Researcher: The surface this 77-residue minibinder covers is a stretch of beta sheet and its adjoining loops on acylphosphatase from Paraburkholderia.

The target sequence is MDADDEDEALETRLVQVRGQVQGIGYREACVRQARAVGVTGWVRNRMDGSVEVMLQGSPEQLANMCAWLNDGMSAALVDELEVTEVPPPFARFDYFERLPTL

The starting binder is DEELIRQIAKQIKNAKSEGQAYAIVIYFERLVLKQVPPGERKKVFEDLIEEIEKNLDTEDPRVKIAIAFLKFLVGAQ

Folding the sequences together gives this model.
Amino acid sequence: MDADDEDEALETRLVQVRGQVQGIGYREACVRQARAVGVTGWVRNRMDGSVEVMLQGSPEQLANMCAWLNDGMSAALVDELEVTEVPPPFARFDYFERLPTL
Amino acid sequence: DEELIRQIAKQIKNAKSEGQAYAIVIYFERLVLKQVPPGERKKVFEDLIEEIEKNLDTEDPRVKIAIAFLKFLVGAQ
Repeated sequence: MDADDEDEALETRLVQVRGQVQGIGYREACVRQARAVGVTGWVRNRMDGSVEVMLQGSPEQLANMCAWLNDGMSAALVDELEVTEVPPPFARFDYFERLPTL
Repeated sequence: DEELIRQIAKQIKNAKSEGQAYAIVIYFERLVLKQVPPGERKKVFEDLIEEIEKNLDTEDPRVKIAIAFLKFLVGAQ
């Protein structure tokens, strides 16, 4: 049995999404998709035109979410999706939210 | 919280890349925004800069990117 690793299987990733991704409802769609997949964290616009996403969940959930961030919204023209893991220890996020632009 | 600041500085010290050091600072920013009242946030970011400058190699590119973004966060407060 793959016994006692499920609670400690959570990963946290920062995703930087570049391209034509602002002003098209991307953050709102991201919130809906994250909740559907079961991923927690947040999404925000950056002043440089990119969208920044913090994702927490199982590797499978994060893979699904990252695939959606890349090509799941037809209105978005994603040029680059940079994914970086946040090393443990990390606090648990309890929900997925939209944050103000920074 | 001084214990959190030391933990974050240790994670930055052990970061495997510049990108990971940046991701750790972004994670810390979110914790600060959730746990610290707005008027106190600037000092928390400044305290982490001080911890980093005391204990980490400031010539390290991973450390430089962390400090640069923390200074940006200080200015955004």

Modeller: Every structure and binding effect here is computed, not measured. Each mutant is built on and compared with the baseline, the best design so far.

Researcher: Binder Tyr22, on helix 2, rests against target Leu14 and Gln16 and hydrogen-bonds to Arg46 and Glu52. Is the Tyr22→Gln mutant a tighter or looser binder?

Modeller: Far looser, by prediction, with no reliable bound arrangement. Glutamine can hydrogen-bond, but probably cannot replace the ring's reach and packing surface.

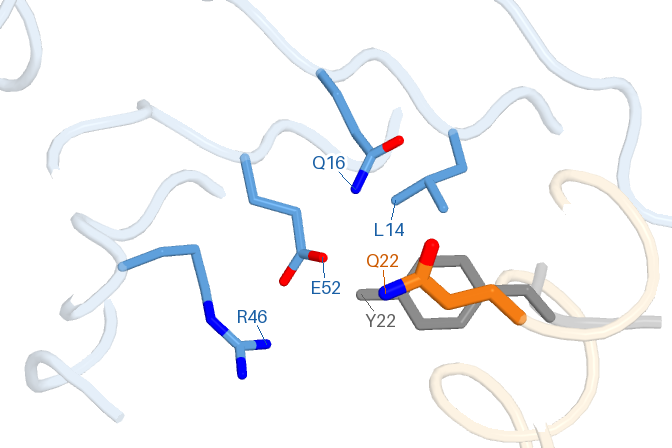
Tyr22→Gln is shown with the old side chain gray, the new one orange, and target Leu14, Gln16, Arg46 and Glu52 blue. Dashes in these pictures mark polar contacts in a single prediction; the text goes by what most predictions agree on, which may be fewer bonds.

Researcher: Binder Ala23 touches target Leu14 and Thr84, while Phe72, on binder helix 4, meets target Leu102. How does Ala23→Val with Phe72→Asp look?

Modeller: Very poor; predicted binding deteriorates sharply and the docking is uncertain. Valine may crowd the sheet, or aspartate may suit leucine badly, but their effects cannot be separated.

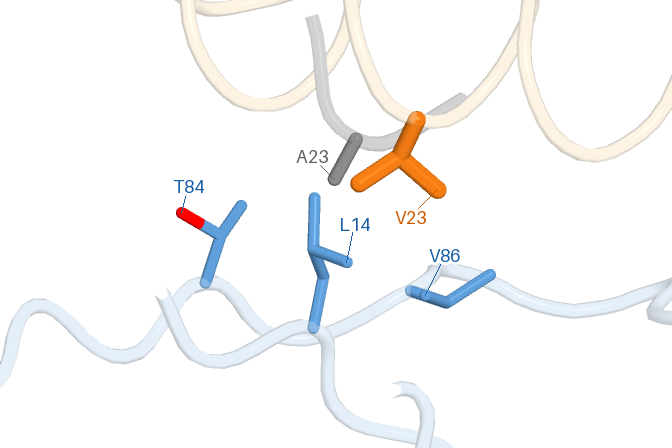
Ala23→Val is shown with target Leu14, Thr84 and Val86.

Researcher: Binder Gly19 grazes target Thr84, and binder Phe69 lies against target Arg46. Tell me whether Gly19→Glu with Phe69→Tyr affects binding.

Modeller: It seems to: modelled binding improves greatly, and both mutations enter the baseline. Tyr69 hydrogen-bonds to target Arg46, plausibly a good use of its added hydroxyl, whereas Glu19 sits near the like charge of target Glu82. Binder Gln20 gains target Thr84, while binder Tyr22 loses its bond to target Glu52 and binder Ile26 leaves target Trp42. Neither mutation can take sole credit.

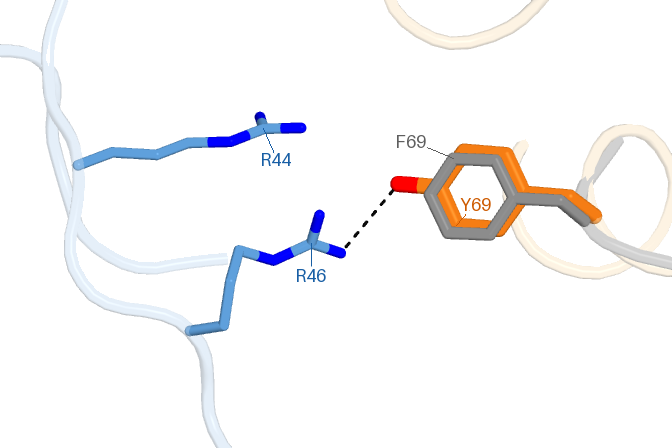
Phe69→Tyr is shown with target Arg44 and Arg46.

Researcher: Binder Ala23 still meets target Leu14 and Thr84, while binder Phe72 now just brushes target Arg46. How does Ala23→Met with Phe72→Trp change affinity?

Modeller: It probably lowers it steeply, and the prediction gives no dependable complex. Both side chains grow, so crowding at either is plausible.

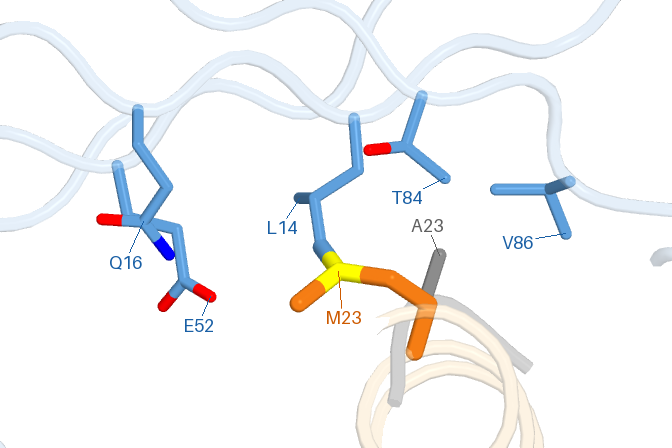
Ala23→Met is shown with target Leu14, Gln16, Glu52, Thr84 and Val86.

Researcher: Binder Glu19 lies near target Glu82. What would you expect Glu19→Asp to do to binding strength?

Modeller: Probably nothing, by computation, so Glu19 stays. The shorter acid leaves the same two negative charges close together.

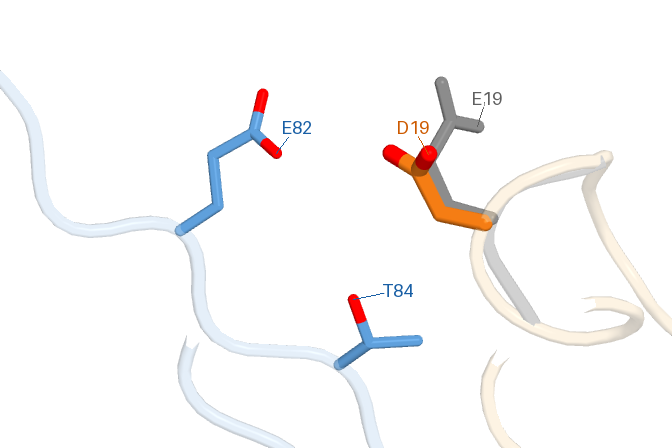
Glu19→Asp is shown with target Glu82 and Thr84.

Researcher: Binder Gln11, on helix 1, hydrogen-bonds to the backbone of target Pro87, Pro88 and Pro89. Is Gln11→Ser a gain or a loss?

Modeller: Seemingly a large loss in predicted binding. Serine holds no lasting contact, and binder Ile26 loses target Glu52. Proline backbones offer only carbonyl acceptors, and serine is probably too short to reach them.

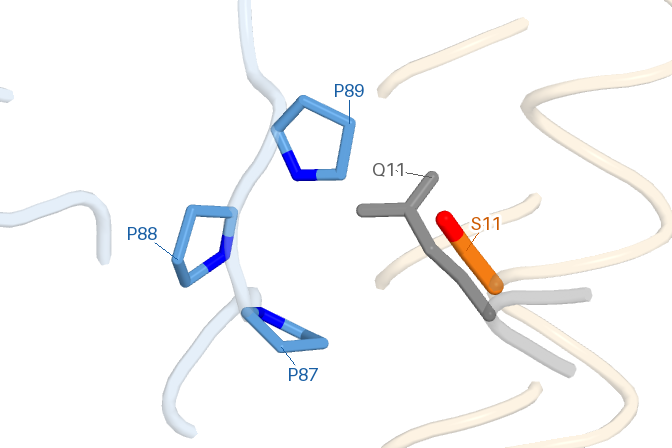
Gln11→Ser is shown with target Pro87, Pro88 and Pro89.

Researcher: Binder Ile26 contacts target Leu14, Glu52 and Met54. Binder Tyr27 nestles against target Val86, Phe90 and Phe93 and hydrogen-bonds to the Ala91 backbone. Is Ile26→Val with Tyr27→Met tighter or looser?

Modeller: Looser, as modelled. Val26 touches target Leu14 and Trp42. Met27 keeps the tyrosine's neighbours and adds target Met54, but lacks the backbone bond. Despite new contacts elsewhere, binder Gln7 loses target Pro89, and binder Arg30 its salt bridge to target Glu97. The lost polar links may matter, though neither mutation is isolated.

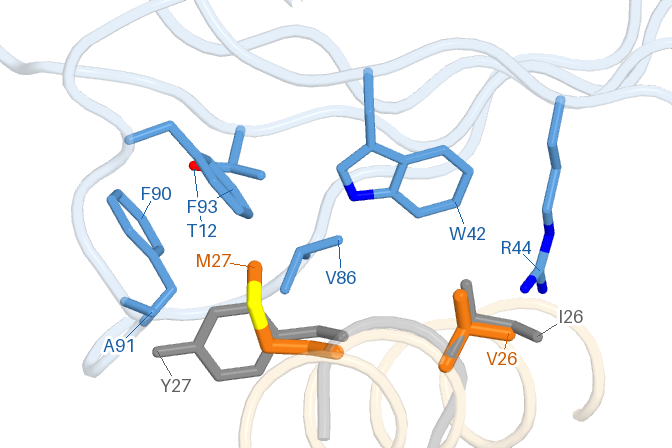
Ile26→Val and Tyr27→Met are shown with target Trp42, Val86, Phe90, Ala91 and Phe93.

Researcher: Binder Glu29 forms a salt bridge with target Arg44. Binder Arg30 forms one with target Glu97 and leans on Trp42 and Leu99. How does Glu29→Ile with Arg30→Met look?

Modeller: Poor; computed binding deteriorates greatly. Met30 keeps the packing, Ile29 finds no steady partner, and the contacts of binder Ile26 shift. Removing both salt bridges is the likely cost.

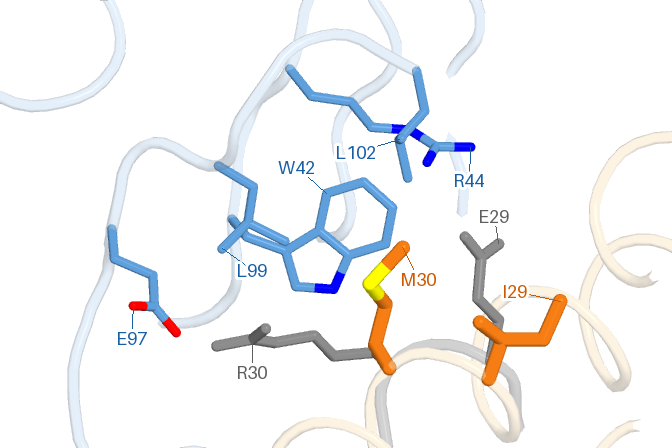
Glu29→Ile and Arg30→Met are shown with target Trp42, Arg44, Glu97 and Leu99.

Researcher: Binder Gln7 touches target Pro89, and binder Glu29 pairs with target Arg44. Does Gln7→Trp with Glu29→Ile affect binding?

Modeller: It seems to: predicted binding weakens severely, with no trustworthy placement. Both mutants carrying Ile29 fare badly, suggesting the acid matters, although tryptophan's bulk could also be responsible here.

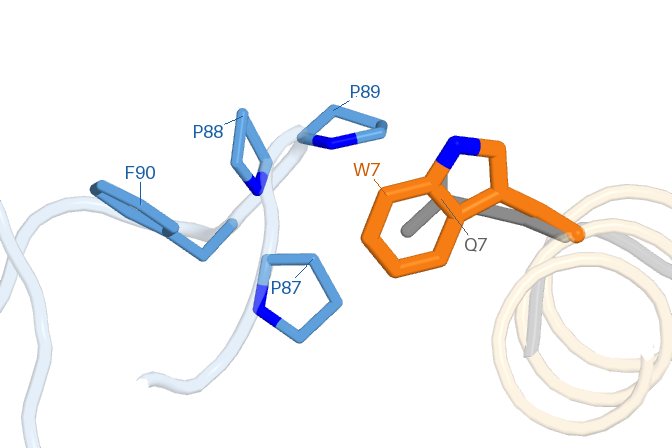
Gln7→Trp is laid onto the earlier design's pose beside target Pro87, Pro88, Pro89 and Phe90.

Researcher: Binder Tyr27 engages target Val86, Phe90, Ala91 and Phe93. How does Tyr27→Val alone change affinity?

Modeller: It probably lowers it greatly, and the modelled complex is uncertain. Valine presumably can neither fill this hydrophobic patch nor replace the hydroxyl's backbone bond.

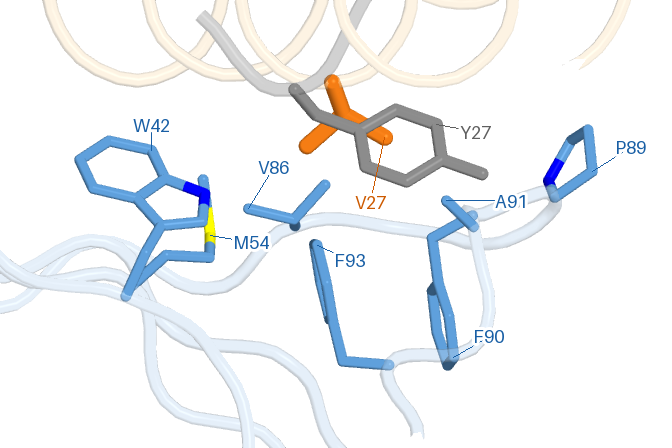
Tyr27→Val is shown with target Val86, Phe90, Ala91 and Phe93.

Researcher: Binder Ile26 sits against target Leu14, Glu52 and Met54. What would you expect from Ile26→Ser?

Modeller: Much weaker binding is expected. Serine hydrogen-bonds to target Glu52, as does binder Tyr22, but binder Tyr69 loses its bond to target Arg46. The new bonds apparently cannot repay the lost nonpolar packing.

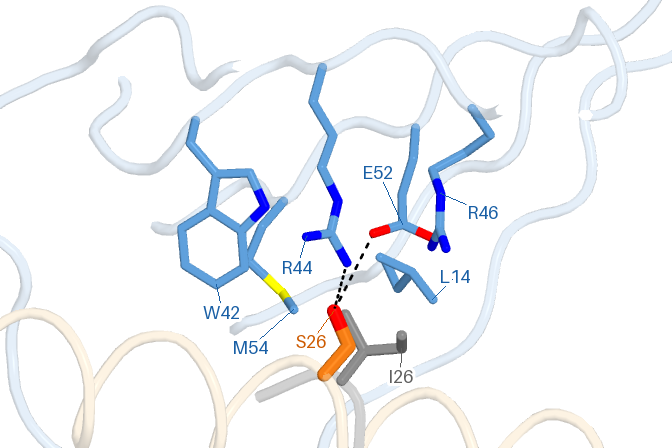
Ile26→Ser is shown with target Leu14, Arg46, Glu52 and Met54.

Researcher: Binder Ala76, on helix 4, has no persistent target contact. Is Ala76→Ile a gain or a loss?

Modeller: Seemingly a gain in predicted binding, and it joins the baseline. Isoleucine reaches target Leu102, probably burying nonpolar surface beyond alanine's reach.

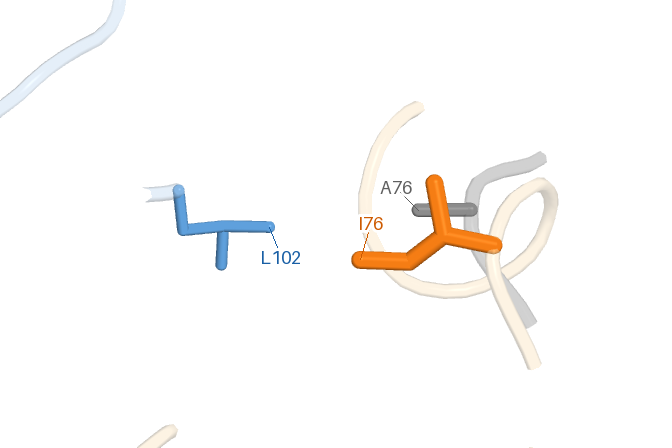
Ala76→Ile is shown with target Leu102.

Researcher: Binder Glu19 neighbours target Glu82, and binder Ile26 still covers target Leu14, Glu52 and Met54. Is Glu19→Lys with Ile26→Tyr tighter or looser?

Modeller: Far looser in the prediction, which settles on no convincing arrangement. Lysine ought to suit the nearby acid, so an oversized tyrosine is the likelier cause, though this pair cannot establish that.

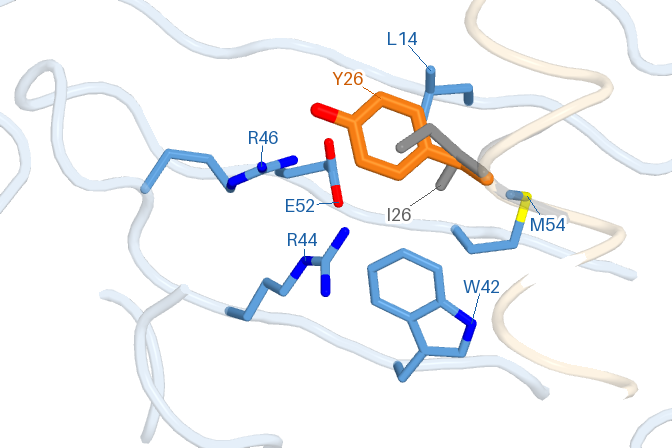
Ile26→Tyr is laid onto the earlier design's pose beside target Leu14, Trp42, Glu52 and Met54.

Researcher: Starting from those same isoleucine contacts, how does Ile26→Met look?

Modeller: Very poor; computed binding falls sharply and the binder's placement is unclear. Being hydrophobic seems insufficient here, and isoleucine's compact, branched shape may matter.

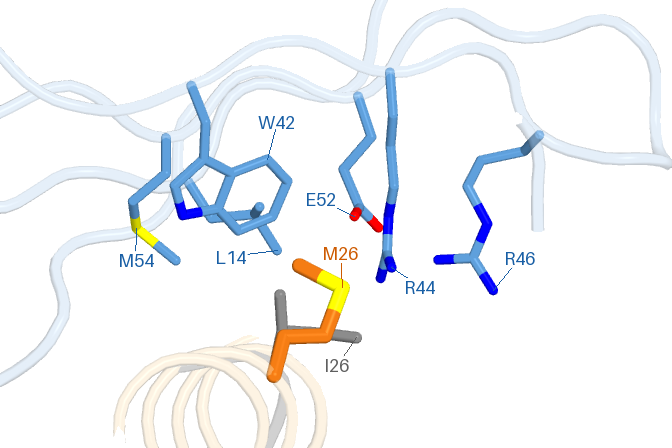
Ile26→Met is laid onto the earlier design's pose beside target Leu14, Trp42, Glu52 and Met54.

Researcher: Binder Arg30 lies along target Trp42 and Leu99 and pairs with Glu97. Tell me whether Arg30→Tyr affects binding.

Modeller: It seems to: predicted binding improves, making this the baseline. Tyr30 keeps both packing partners, adds target Phe93 and hydrogen-bonds to Glu97. Binder Lys34 takes over the salt bridge and binder Leu33 meets target Leu99, though binder Ile26 loses target Glu52. The ring probably adds packing while the target's acid stays satisfied.

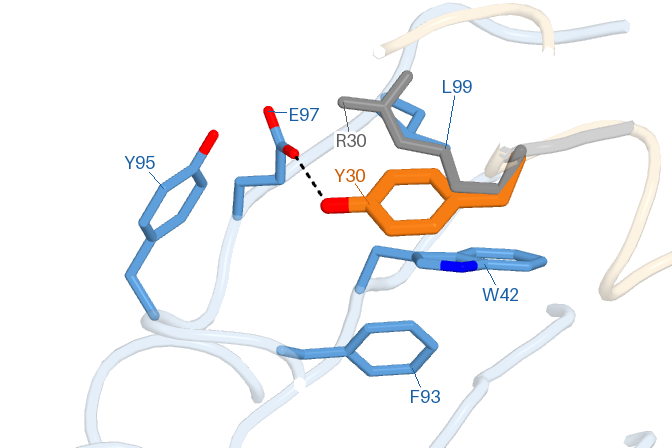
Arg30→Tyr is shown with target Trp42, Phe93, Tyr95, Glu97 and Leu99.

Researcher: Binder Ile26 now touches target Leu14, Trp42 and Met54. How does Ile26→Thr change affinity?

Modeller: It probably leaves modelled affinity unchanged, so Ile26 stays. Threonine only skims those residues and target Arg44 and Glu52, while binder Tyr22 settles against that glutamate. Such light contacts hardly explain the tolerance, but threonine does share isoleucine's beta branching.

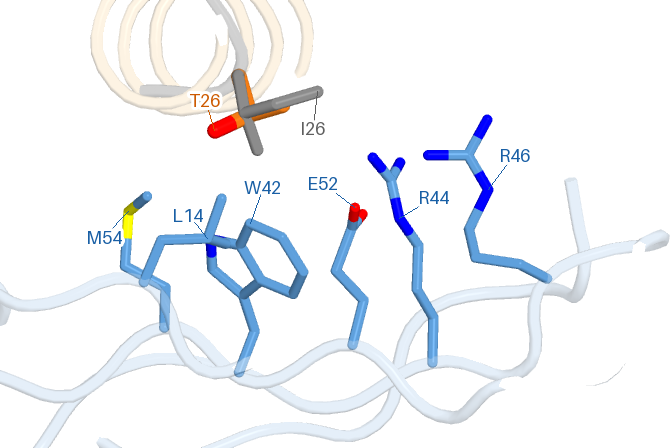
Ile26→Thr is shown with target Leu14, Trp42, Arg44, Glu52 and Met54.

Researcher: Binder Gln7 rests on target Pro89. What would you expect Gln7→Met to do?

Modeller: Probably nothing to predicted binding, and the baseline stands. Methionine keeps the proline contact, which apparently needs no amide. Among nearby shifts, binder Gln11 trades its bond to target Pro88 for packing against Pro87.

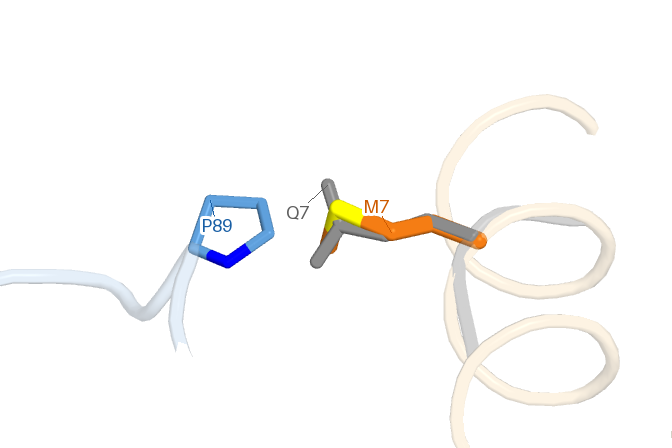
Gln7→Met is shown with target Pro89.

Researcher: Binder Gln20 contacts target Thr84 and Pro87 and hydrogen-bonds to the Glu85 backbone. Is Gln20→Met a gain or a loss?

Modeller: Seemingly neither; the prediction is a wash, and Gln20 stays. Methionine retains only target Pro87, suggesting that this backbone bond contributes little.

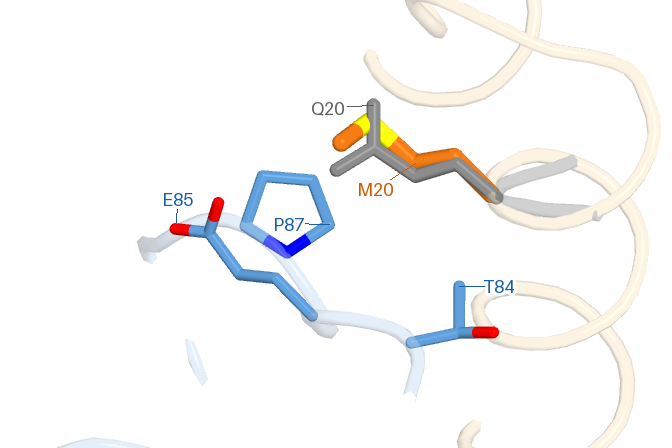
Gln20→Met is shown with target Thr84, Glu85 and Pro87.

Researcher: Which design is best overall?

Modeller: The one carrying Gly19→Glu, Arg30→Tyr, Phe69→Tyr and Ala76→Ile. It is predicted to bind far better than the start, with a confidently modelled interface.

Its sequence is DEELIRQIAKQIKNAKSEEQAYAIVIYFEYLVLKQVPPGERKKVFEDLIEEIEKNLDTEDPRVKIAIAYLKFLVGIQ

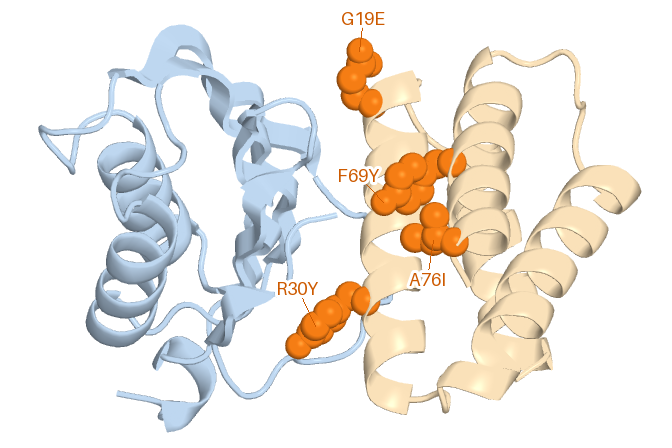
The final complex is shown with the target pale blue, the binder pale orange, and side chains that differ from the start as orange spheres.

Researcher: What does this target want from a binder?

Modeller: The predictions favor an interface centred on binder helix 2, with tyrosines at 22, 27 and 30 that both pack and hydrogen-bond. Position 26 prefers a compact, beta-branched residue, isoleucine or, alongside Tyr30, threonine. On the flanks, binder Gln11 supplies a long donor to the target's proline loop, and binder Ile76 a hydrophobic partner for target Leu102. Paired mutations suggest, less firmly, keeping binder Ala23 small, Glu29 acidic and Tyr69 able to bond with the target's arginines. Binder positions 7, 19 and 20 each tolerate a similarly sized replacement.

The predictions argue against shrinking binder residues 11, 22 or 27, putting serine, methionine or probably a ring at 26, and stripping the polar groups from 29 and 30 together.